# Side-chain swaps in an antibody against a cold-shock protein

A lysine projects from a loop of the Pseudomonadota cold-shock protein, offering a binder both a positive charge and a long hydrocarbon stem. Beside it sits a histidine, and the neighbouring strands carry a patch of aromatic and aliphatic side chains. The binder examined here is an antibody Fv, whose heavy and light variable domains are modelled over this site.

Target sequence: MTGTGTTKWYNMHKGIGFITHDGSKEDVIVRLATLHAAGLAQLAEGQRLEFEARMGSQGLEAIMVRPI

Starting Fv: VH: QVQLVQSGAEVKKPGASVKVSCKGSGYGFKLKFAHWVRQAPGQRLEWIGEILSFAGYTKYNQKFKGRVTLTVDISASTAYMELSSLRSEDTAVYYCARDKSPKSDYLYIWGQGTLVTVSS VL: DVVMTQSPLSLPVTPGEPASISCRSSQSLVDPNGDILLNWYLQKPGQSPQLLIYGASNRASGVPDRFSGSGSGTDFTLKISRVEAEDVGVYYCMQSMEYPLTFGQGTKVEIK

Co-folded model of the target and the binder:
Amino acid sequence: MTGTGTTKWYNMHKGIGFITHDGSKEDVIVRLATLHAAGLAQLAEGQRLEFEARMGSQGLEAIMVRPI
Amino acid sequence: QVQLVQSGAEVKKPGASVKVSCKGSGYGFKLKFAHWVRQAPGQRLEWIGEILSFAGYTKYNQKFKGRVTLTVDISASTAYMELSSLRSEDTAVYYCARDKSPKSDYLYIWGQGTLVTVSS
Amino acid sequence: DVVMTQSPLSLPVTPGEPASISCRSSQSLVDPNGDILLNWYLQKPGQSPQLLIYGASNRASGVPDRFSGSGSGTDFTLKISRVEAEDVGVYYCMQSMEYPLTFGQGTKVEIK
């Protein structure tokens, strides 16, 4: 899955958060490692992102993000 | 109106296991952290761990790692804590708690507590 | 582990008088965003803990304004401007800056 979405929440102390995909409204897991690869330390609630996601064992997870 | 309702008191022998349930009413645990905290008689509160089941996220207090397992049944809106290899020192009231906002680190909603007594 | 130290451990009070509870952490509780990861809870007799203050100084919903929190870094204070009989119980500070989350020893507030 690729697309755009909005950060629902991100917890910097736990290194985990969620993006809501614009089209499907599915929740997409985002982890610190993916943010770090994009040069980000955290996300603000409501932050807009372009992302690529894959289905993992724990649900849909972002493998790449970019601020937009 | 949000409530956390825990399973009833349990009496166990040393070496047994206990599984405490924590059911949320009003809304579930899908995107919320569930925390577990215990309080032995006359002692301070002690954090056991936290879980966000949807993401496969768990964090355990190292004191309990290897003996505690946290799970969430999202469809039943129920969090579980299982503690194995019970000792008399595990006698305590066990609380579940949930954050108000998952981006913040405070325990807003608390269950009523579950007394677990470990005695031979 | 971050050690949380409360004083006093026992605080007998006269109704209508102020009370003050100190909490000290073994390391700073200020995160990179400047947020303070220190919370206060009250456990009334026979009840579950309830949140009073989050972020060192923000009152939780429904908490009377006679409760106030202050402090930053490693030194924190909870104040009750005029103690009421319903305020009896054990007060705990908790840090959420580092794992494991840790609580202070508790301060037992009781009417004398």
């Amino acid at each position: 899955m690729t697309g755009t979405g909005t950060t629902k929440w991100y917890n910097m102390h736990k290194g985990i958060g969620f993006i809501t995909h614009d089209g499907s409204k599915e929740d997409v897991i985002v982890r610190l490692a993916t943010l770090h690869a994009a040069g980000l330390a955290q996300l603000a609630e409501g932050q807009r992102l372009e992302f690529e996601a894959r289905m993992g064992s724990q649900g849909l997870e972002a493998i790449m993000v970019r601020p937009i | 109106q949000v409530q956390l309702v825990q399973s009833g008191a349990e009496v166990k022998k040393p070496g047994a296991s206990v599984k405490v349930s924590c059911k949320g009413s009003g809304y579930g645990f899908k995107l919320k952290f569930a925390h577990w905290v215990r309080q032995a008689p006359g002692q301070r509160l002690e954090w056991i761990g936290e879980i966000l089941s949807f993401a496969g996220y768990t964090k355990y207090n190292q004191k309990f790692k290897g003996r505690v397992t946290l799970t969430v049944d999202i469809s039943a809106s129920t969090a579980y804590m299982e503690l194995s290899s019970l000792r008399s020192e595990d006698t305590a009231v066990y609380y579940c708690a949930r954050d108000k906002s998952p981006k913040s680190d405070y325990l807003y909603i608390w269950g009523q507590g579950t007394l677990v007594t470990v005695s031979s | 582990d971050v050690v949380m130290t409360q004083s006093p451990l026992s605080l007998p009070v006269t109704p209508g008088e102020p009370a003050s509870i100190s909490c000290r952490s073994s390391q700073s509780l200020v995160d990179p965003n400047g947020d303070i990861l220190l919370n206060w809870y009250l456990q009334k007799p026979g009840q579950s803990p309830q949140l009073l203050i989050y972020g060192a100084s923000n009152r939780a919903s429904g908490v009377p304004d006679r409760f106030s929190g202050s402090g930053s870094g490693t030194d924190f204070t909870l104040k009750i401007s005029r103690v009421e009989a319903e305020d009896v119980g054990v007060y705990y500070c908790m840090q959420s800056m580092e794992y494991p989350l840790t609580f202070g020893q508790g301060t037992k507030v009781e009417i004398k």

All structures and outcomes that follow come from computed predictions, not from measurements of binding. Residues are numbered sequentially along each chain, and those of the antibody are marked heavy or light. Each mutant is built on and compared with the template, the best design so far.

At the start, target K14 forms salt bridges with heavy E50 and D105 and lies against heavy F33 and Y57. The heavy chain also covers target W9, I16, F18 and I29, while the light chain meets target M12, H13 and Q42.

## Heavy S104G

Heavy S104G, in CDR-H3, is predicted to be tolerated, with no gain, so the template stands. Serine only grazes target N11, as does glycine, which suggests that the hydroxyl contributes little. Next door, heavy K103 loses its salt bridge to target E45 at no evident cost.

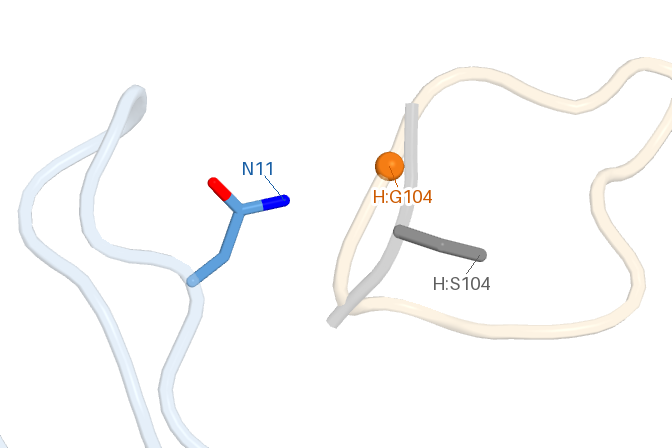
Heavy S104G is shown beside target N11, with the old side chain in gray, the new one in orange and the target in blue. Each close-up shows one of several predicted models, with close polar atoms joined by dashes; the text goes by what most predictions agree on, which may be fewer bonds.

## Light Y99F

With light Y99F, in CDR-L3, the modelled interface improves, and this mutant becomes the template. Tyrosine hydrogen-bonds to target K14, whereas phenylalanine, lacking the hydroxyl, rests against it. Heavy D105 also gives up its salt bridge to that lysine. A plausible reading is that target K14 has polar partners to spare and is better served here by a nonpolar wall.

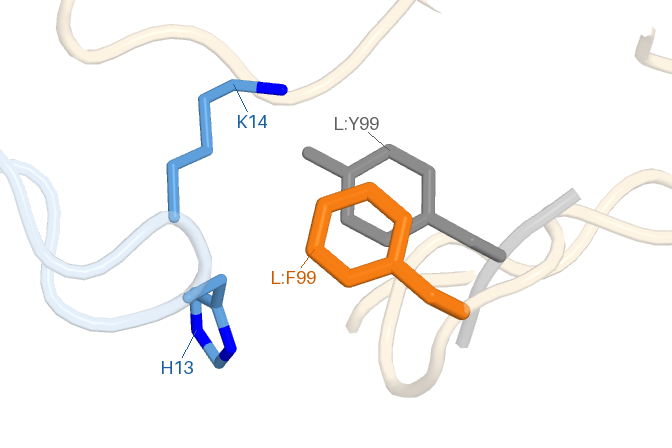
Light Y99F is shown with target H13 and K14.

## Heavy A55S + S104D

Heavy A55S + S104D comes out level in the prediction, and neither swap is kept. In CDR-H2, alanine's contacts with target F18 and I29 give way to a hydrogen bond from the serine backbone to target R31. Heavy D104, like the serine it replaces, only brushes target N11. Heavy L52 gains contact with target I16, while heavy F54 and K103 lose their packing against target F18 and W9, respectively. These shifts may offset one another.

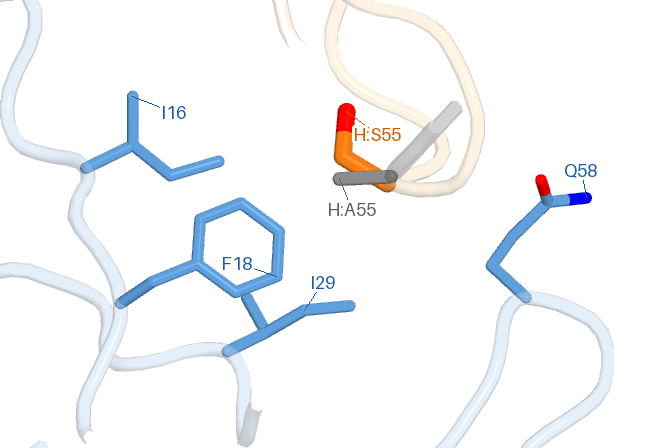
Heavy A55S appears among target I16, F18, I29 and Q58.

## Heavy D105N

The CDR-H3 swap heavy D105N is predicted to be advantageous and is carried forward. Asparagine keeps aspartate's hydrogen bond to target N11 and adds contact with target H13, which light M97 now reaches too. In the template, the aspartate no longer pairs with target K14. A neutral amide of the same shape probably preserves the hydrogen bond while avoiding the cost of an unpaired charge at the interface.

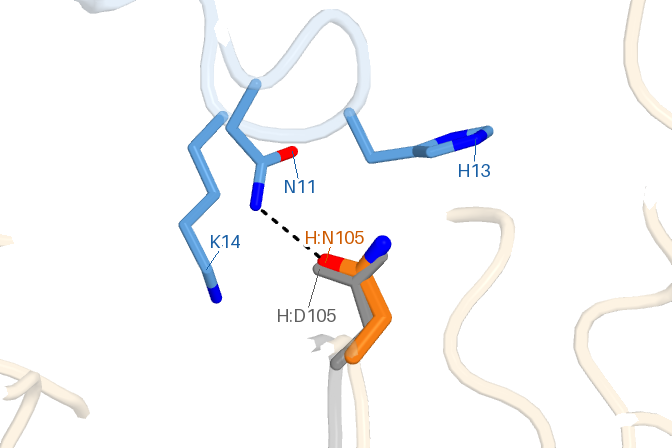
Heavy D105N is drawn with target N11, H13 and K14.

## Heavy K32I

Heavy K32I leaves the modelled interaction about as strong as before and is not adopted. Neither side chain at this CDR-H1 position touches the target consistently. Elsewhere, heavy L31 meets target F18 and heavy D99 forms a salt bridge to target K14, without any clear benefit.

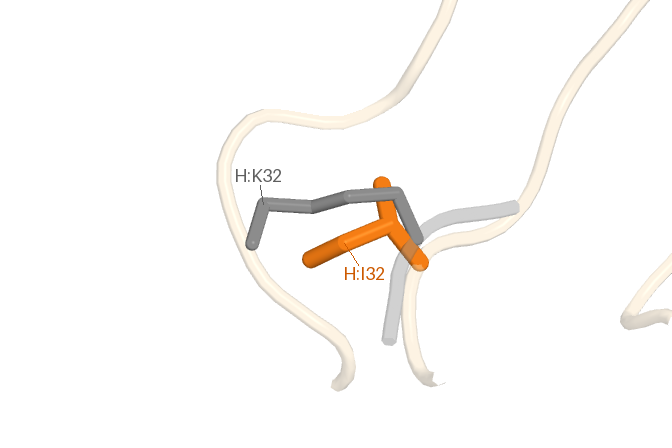
Heavy K32I is shown alone, with no target residue near enough to draw.

## Heavy A55V

The prediction treats heavy A55V as tolerated, and the template is unchanged. Valine retains alanine's contacts with target F18 and I29 but lacks the backbone hydrogen bond to target R31. Heavy L31 takes over from heavy F54 in touching target F18. The hydrophobic patch seems to accept a little extra bulk without rewarding it.

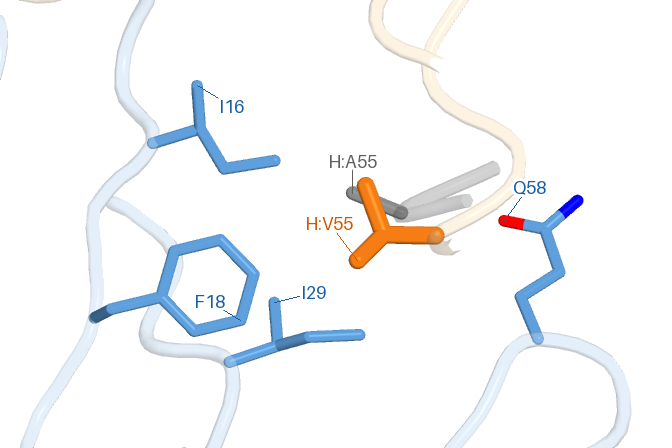
Heavy A55V appears with target I16, F18, I29 and Q58.

## Heavy L31G + F54K

Heavy L31G + F54K comes out ahead in the prediction and becomes the template. Neither leucine nor glycine holds a steady contact at heavy position 31. The new lysine lies against target F18, as phenylalanine does, an arrangement that can suit both its stem and its charge. Heavy D99 gains a salt bridge to target K14, and heavy A55 loses touch with target F18. These contacts do not clearly explain the gain, and neither swap can be credited alone.

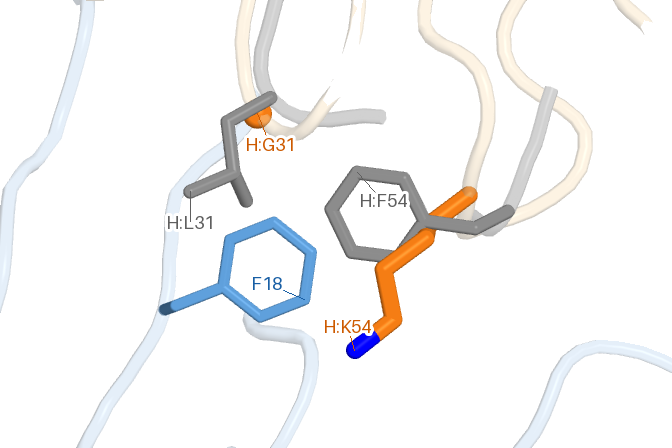
Heavy L31G + F54K is shown with target F18.

## Heavy K103D

With heavy K103D, the modelled interface holds steady, so the template keeps its lysine. That CDR-H3 residue leans on target W9 and pairs with target E45. Aspartate does neither and puts a negative charge near the glutamate, while the bridge from heavy D99 to target K14 also disappears. The contacts suggest a penalty and do not explain its absence.

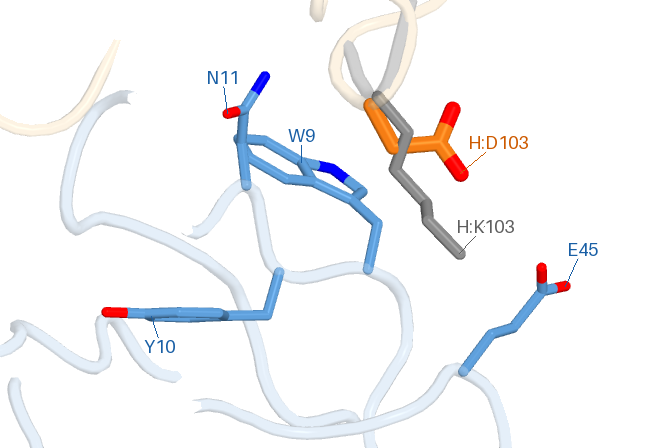
Heavy K103D is drawn with target W9, Y10, N11 and E45.

## Light L37Q

Light L37Q, in CDR-L1, is predicted to be tolerated but is not retained. Glutamine preserves leucine's contact with target H13 and adds a hydrogen bond to it, while heavy D99 loses its bridge to target K14. A new hydrogen bond often brings little, because it replaces one made with water.

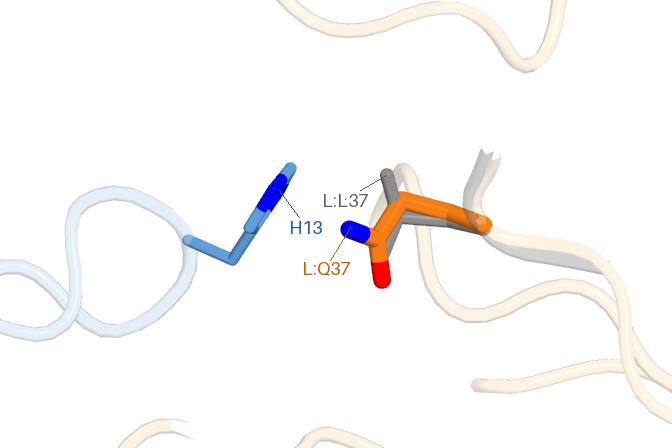
Light L37Q is shown beside target H13.

## Heavy A55H

With heavy A55H, the modelled interaction gets weaker, and alanine stays. Histidine touches target F18 but gives up both the contact with target I29 and the backbone hydrogen bond to target R31. The heavy D99 bridge to target K14 is lost as well. Since serine and valine are accommodated in earlier templates, the ring is probably too large to let CDR-H2 sit closely on the strands.

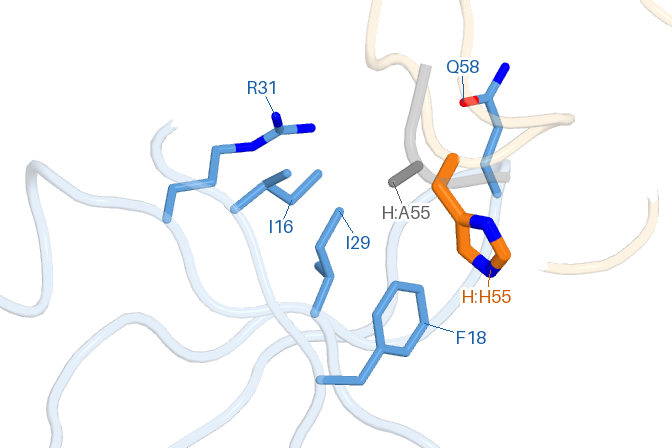
Heavy A55H appears among target I16, F18, I29, R31 and Q58.

## Heavy N105R

Heavy N105R is predicted to be severely damaging and is discarded. Arginine reaches target H13 but forfeits the hydrogen bond to target N11, and heavy D99 no longer pairs with target K14. A long cation may both crowd this spot and repel the nearby lysine. With asparagine also ahead of aspartate, the position appears to favor a compact, neutral hydrogen-bonding group.

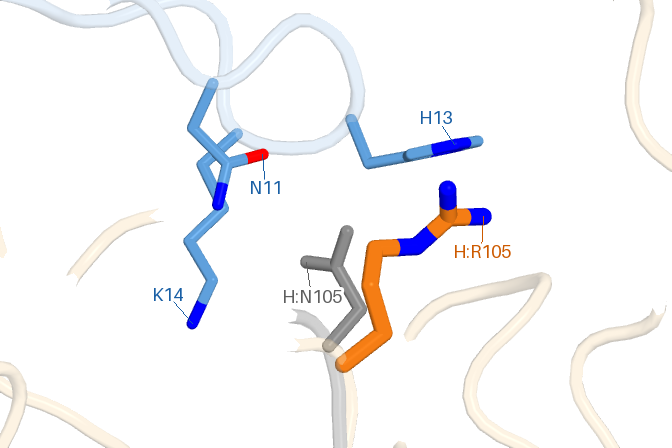
Heavy N105R is drawn with target N11, H13 and K14.

## Heavy K103E

Heavy K103E finishes even with the template in the prediction and is set aside. Glutamate still lies against target W9, but the salt bridge to target E45 becomes a close approach of like charges. As with aspartate, reversing the charge has little effect, perhaps because water screens the pair.

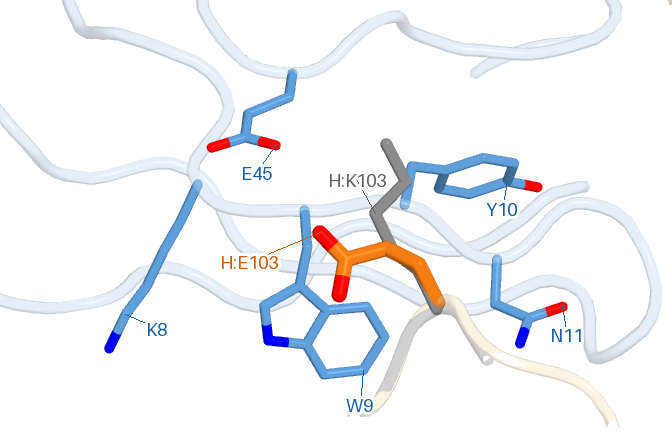
Heavy K103E is shown with target K8, W9, Y10, N11 and E45.

## Light L37K

Light L37K makes no clear difference to the modelled interface, so leucine remains. Lysine takes over the contact with target H13, and the heavy D99 bridge to target K14 drops out. Leucine, glutamine and lysine all serve about equally, suggesting that reaching the histidine matters more than polarity.

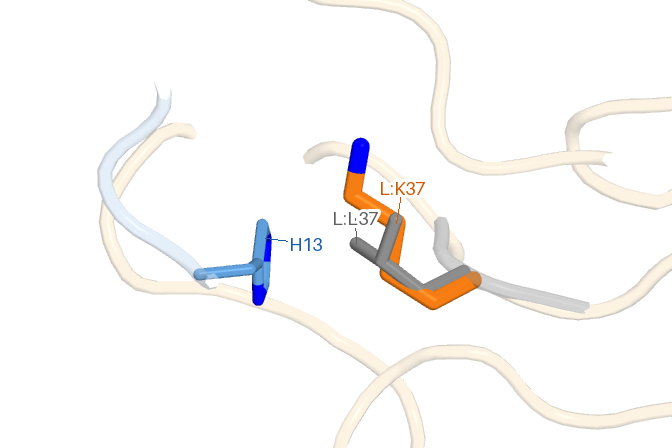
Light L37K appears next to target H13.

## Heavy L52F

The CDR-H2 swap heavy L52F is predicted to be tolerated and leaves the template in place. Both leucine and phenylalanine nestle against target W9 and F18. Leucine apparently supplies enough nonpolar surface for these rings already.

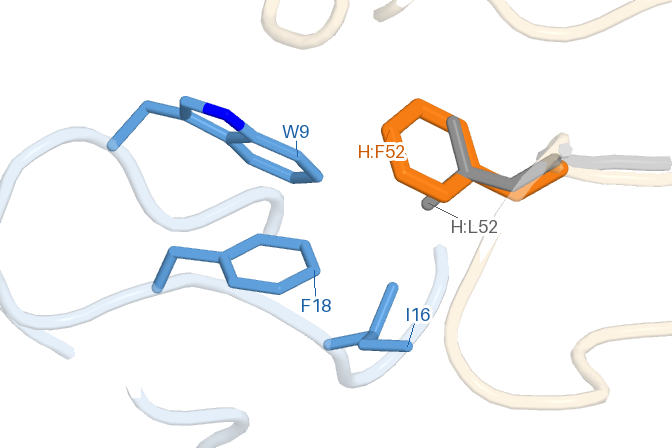
Heavy L52F is drawn with target W9, I16 and F18.

## Heavy G56D

With heavy G56D, the modelled interaction is essentially unchanged, and glycine is retained. Its backbone hydrogen bond to target Q58 becomes a packing contact in the mutant. Heavy A55 parts from target I29, and heavy D99 from target K14. This stretch of CDR-H2 seems able to absorb a modest rearrangement.

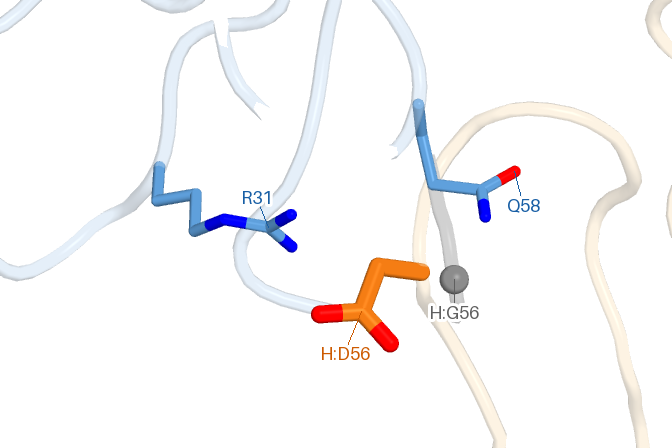
Heavy G56D is shown with target R31 and Q58.

## Heavy Y57V + light D31L

Heavy Y57V + light D31L comes out far behind in the prediction and is dropped. In the template, the tyrosine covers target K14 and I16, while the aspartate touches and hydrogen-bonds to target H13. The mutant cannot be placed reliably on the target, so its contacts are unknown. Valine lacks the ring's reach and leucine lacks a polar group, so either swap, or both, could be responsible.

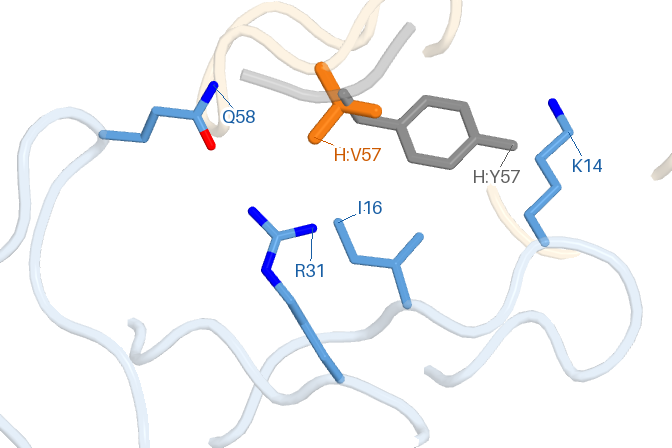
Heavy Y57V appears with target K14, I16, R31 and Q58.

## Heavy K103R

Heavy K103R is predicted to be neutral and is not carried forward. Arginine reproduces lysine's contact with target W9 and its salt bridge to target E45. Because acidic residues fare similarly, charge seems to matter little here.

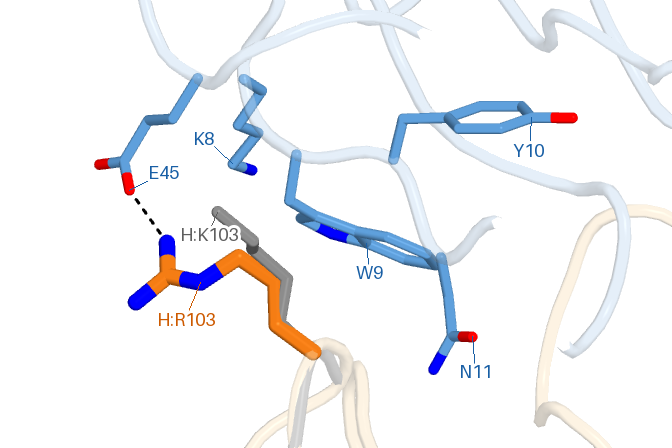
Heavy K103R is drawn with target K8, W9, Y10, N11 and E45.

## Light D31F

With light D31F, the modelled interface deteriorates, and the template keeps aspartate. Phenylalanine spreads over target M12 and H13 but cannot make aspartate's hydrogen bond to the histidine. Heavy N105 and light D35 bond to that residue instead, and light N33 replaces light P32 against target M12. Target K14 loses its packing with heavy E50 and its bridge to heavy D99. A small polar residue probably seats CDR-L1 better than a hydrophobic one, which is also consistent with the double mutant containing light D31L.

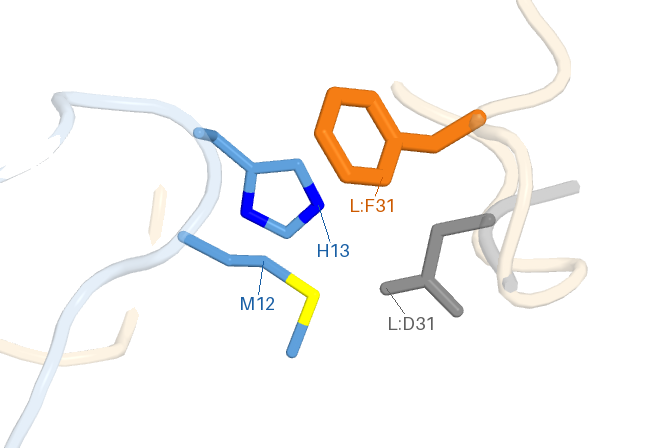
Light D31F is shown beside target M12 and H13.

## Heavy L31G + F54K + D105N with light Y99F

The best design overall carries heavy L31G + F54K + D105N and light Y99F. It comes out far ahead of the starting Fv in the prediction, and its interface is modelled with confidence.

Final Fv: VH: QVQLVQSGAEVKKPGASVKVSCKGSGYGFKGKFAHWVRQAPGQRLEWIGEILSKAGYTKYNQKFKGRVTLTVDISASTAYMELSSLRSEDTAVYYCARDKSPKSNYLYIWGQGTLVTVSS VL: DVVMTQSPLSLPVTPGEPASISCRSSQSLVDPNGDILLNWYLQKPGQSPQLLIYGASNRASGVPDRFSGSGSGTDFTLKISRVEAEDVGVYYCMQSMEFPLTFGQGTKVEIK

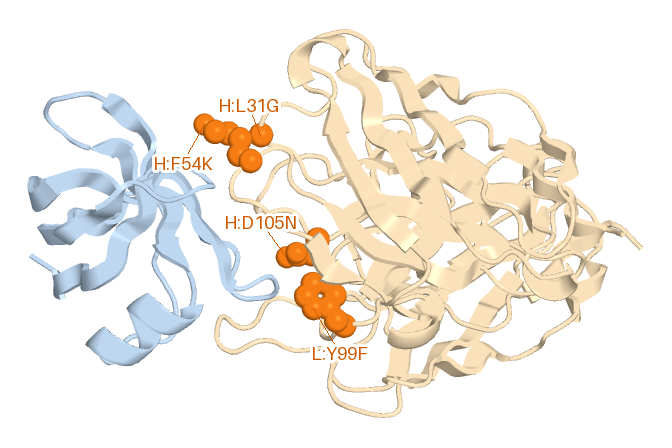
The final complex is shown with the target in pale blue, the binder in pale orange and the side chains that differ from the start as orange spheres.

## What the target wants from a binder

The predictions favor surrounding target K14 with aromatic rings, from heavy F33, heavy Y57 and light F99, and meeting its charge with heavy E50. The additional bridge from heavy D99 comes and goes without tracking the outcome. Nearby, they favor short hydrogen-bonding side chains: neutral asparagine at heavy 105 for target N11, and aspartate at light 31 for target H13.

Over the strands, the models favor a hydrophobic residue at heavy 52 against target W9 and F18, and a small one at heavy 55 near target I29 and R31. Heavy P102 also contacts target W9 and N11, though no swap tests it. Glycine at heavy 31 and lysine at heavy 54 are supported only as a pair. Heavy 32, 56, 103 and 104 and light 37 accept the alternatives tried without predicted gain.

The predictions argue against a bulky ring at heavy 55, a long cation at heavy 105 and a large hydrophobic side chain at light 31, as well as against replacing heavy Y57 and light D31 together with aliphatic residues.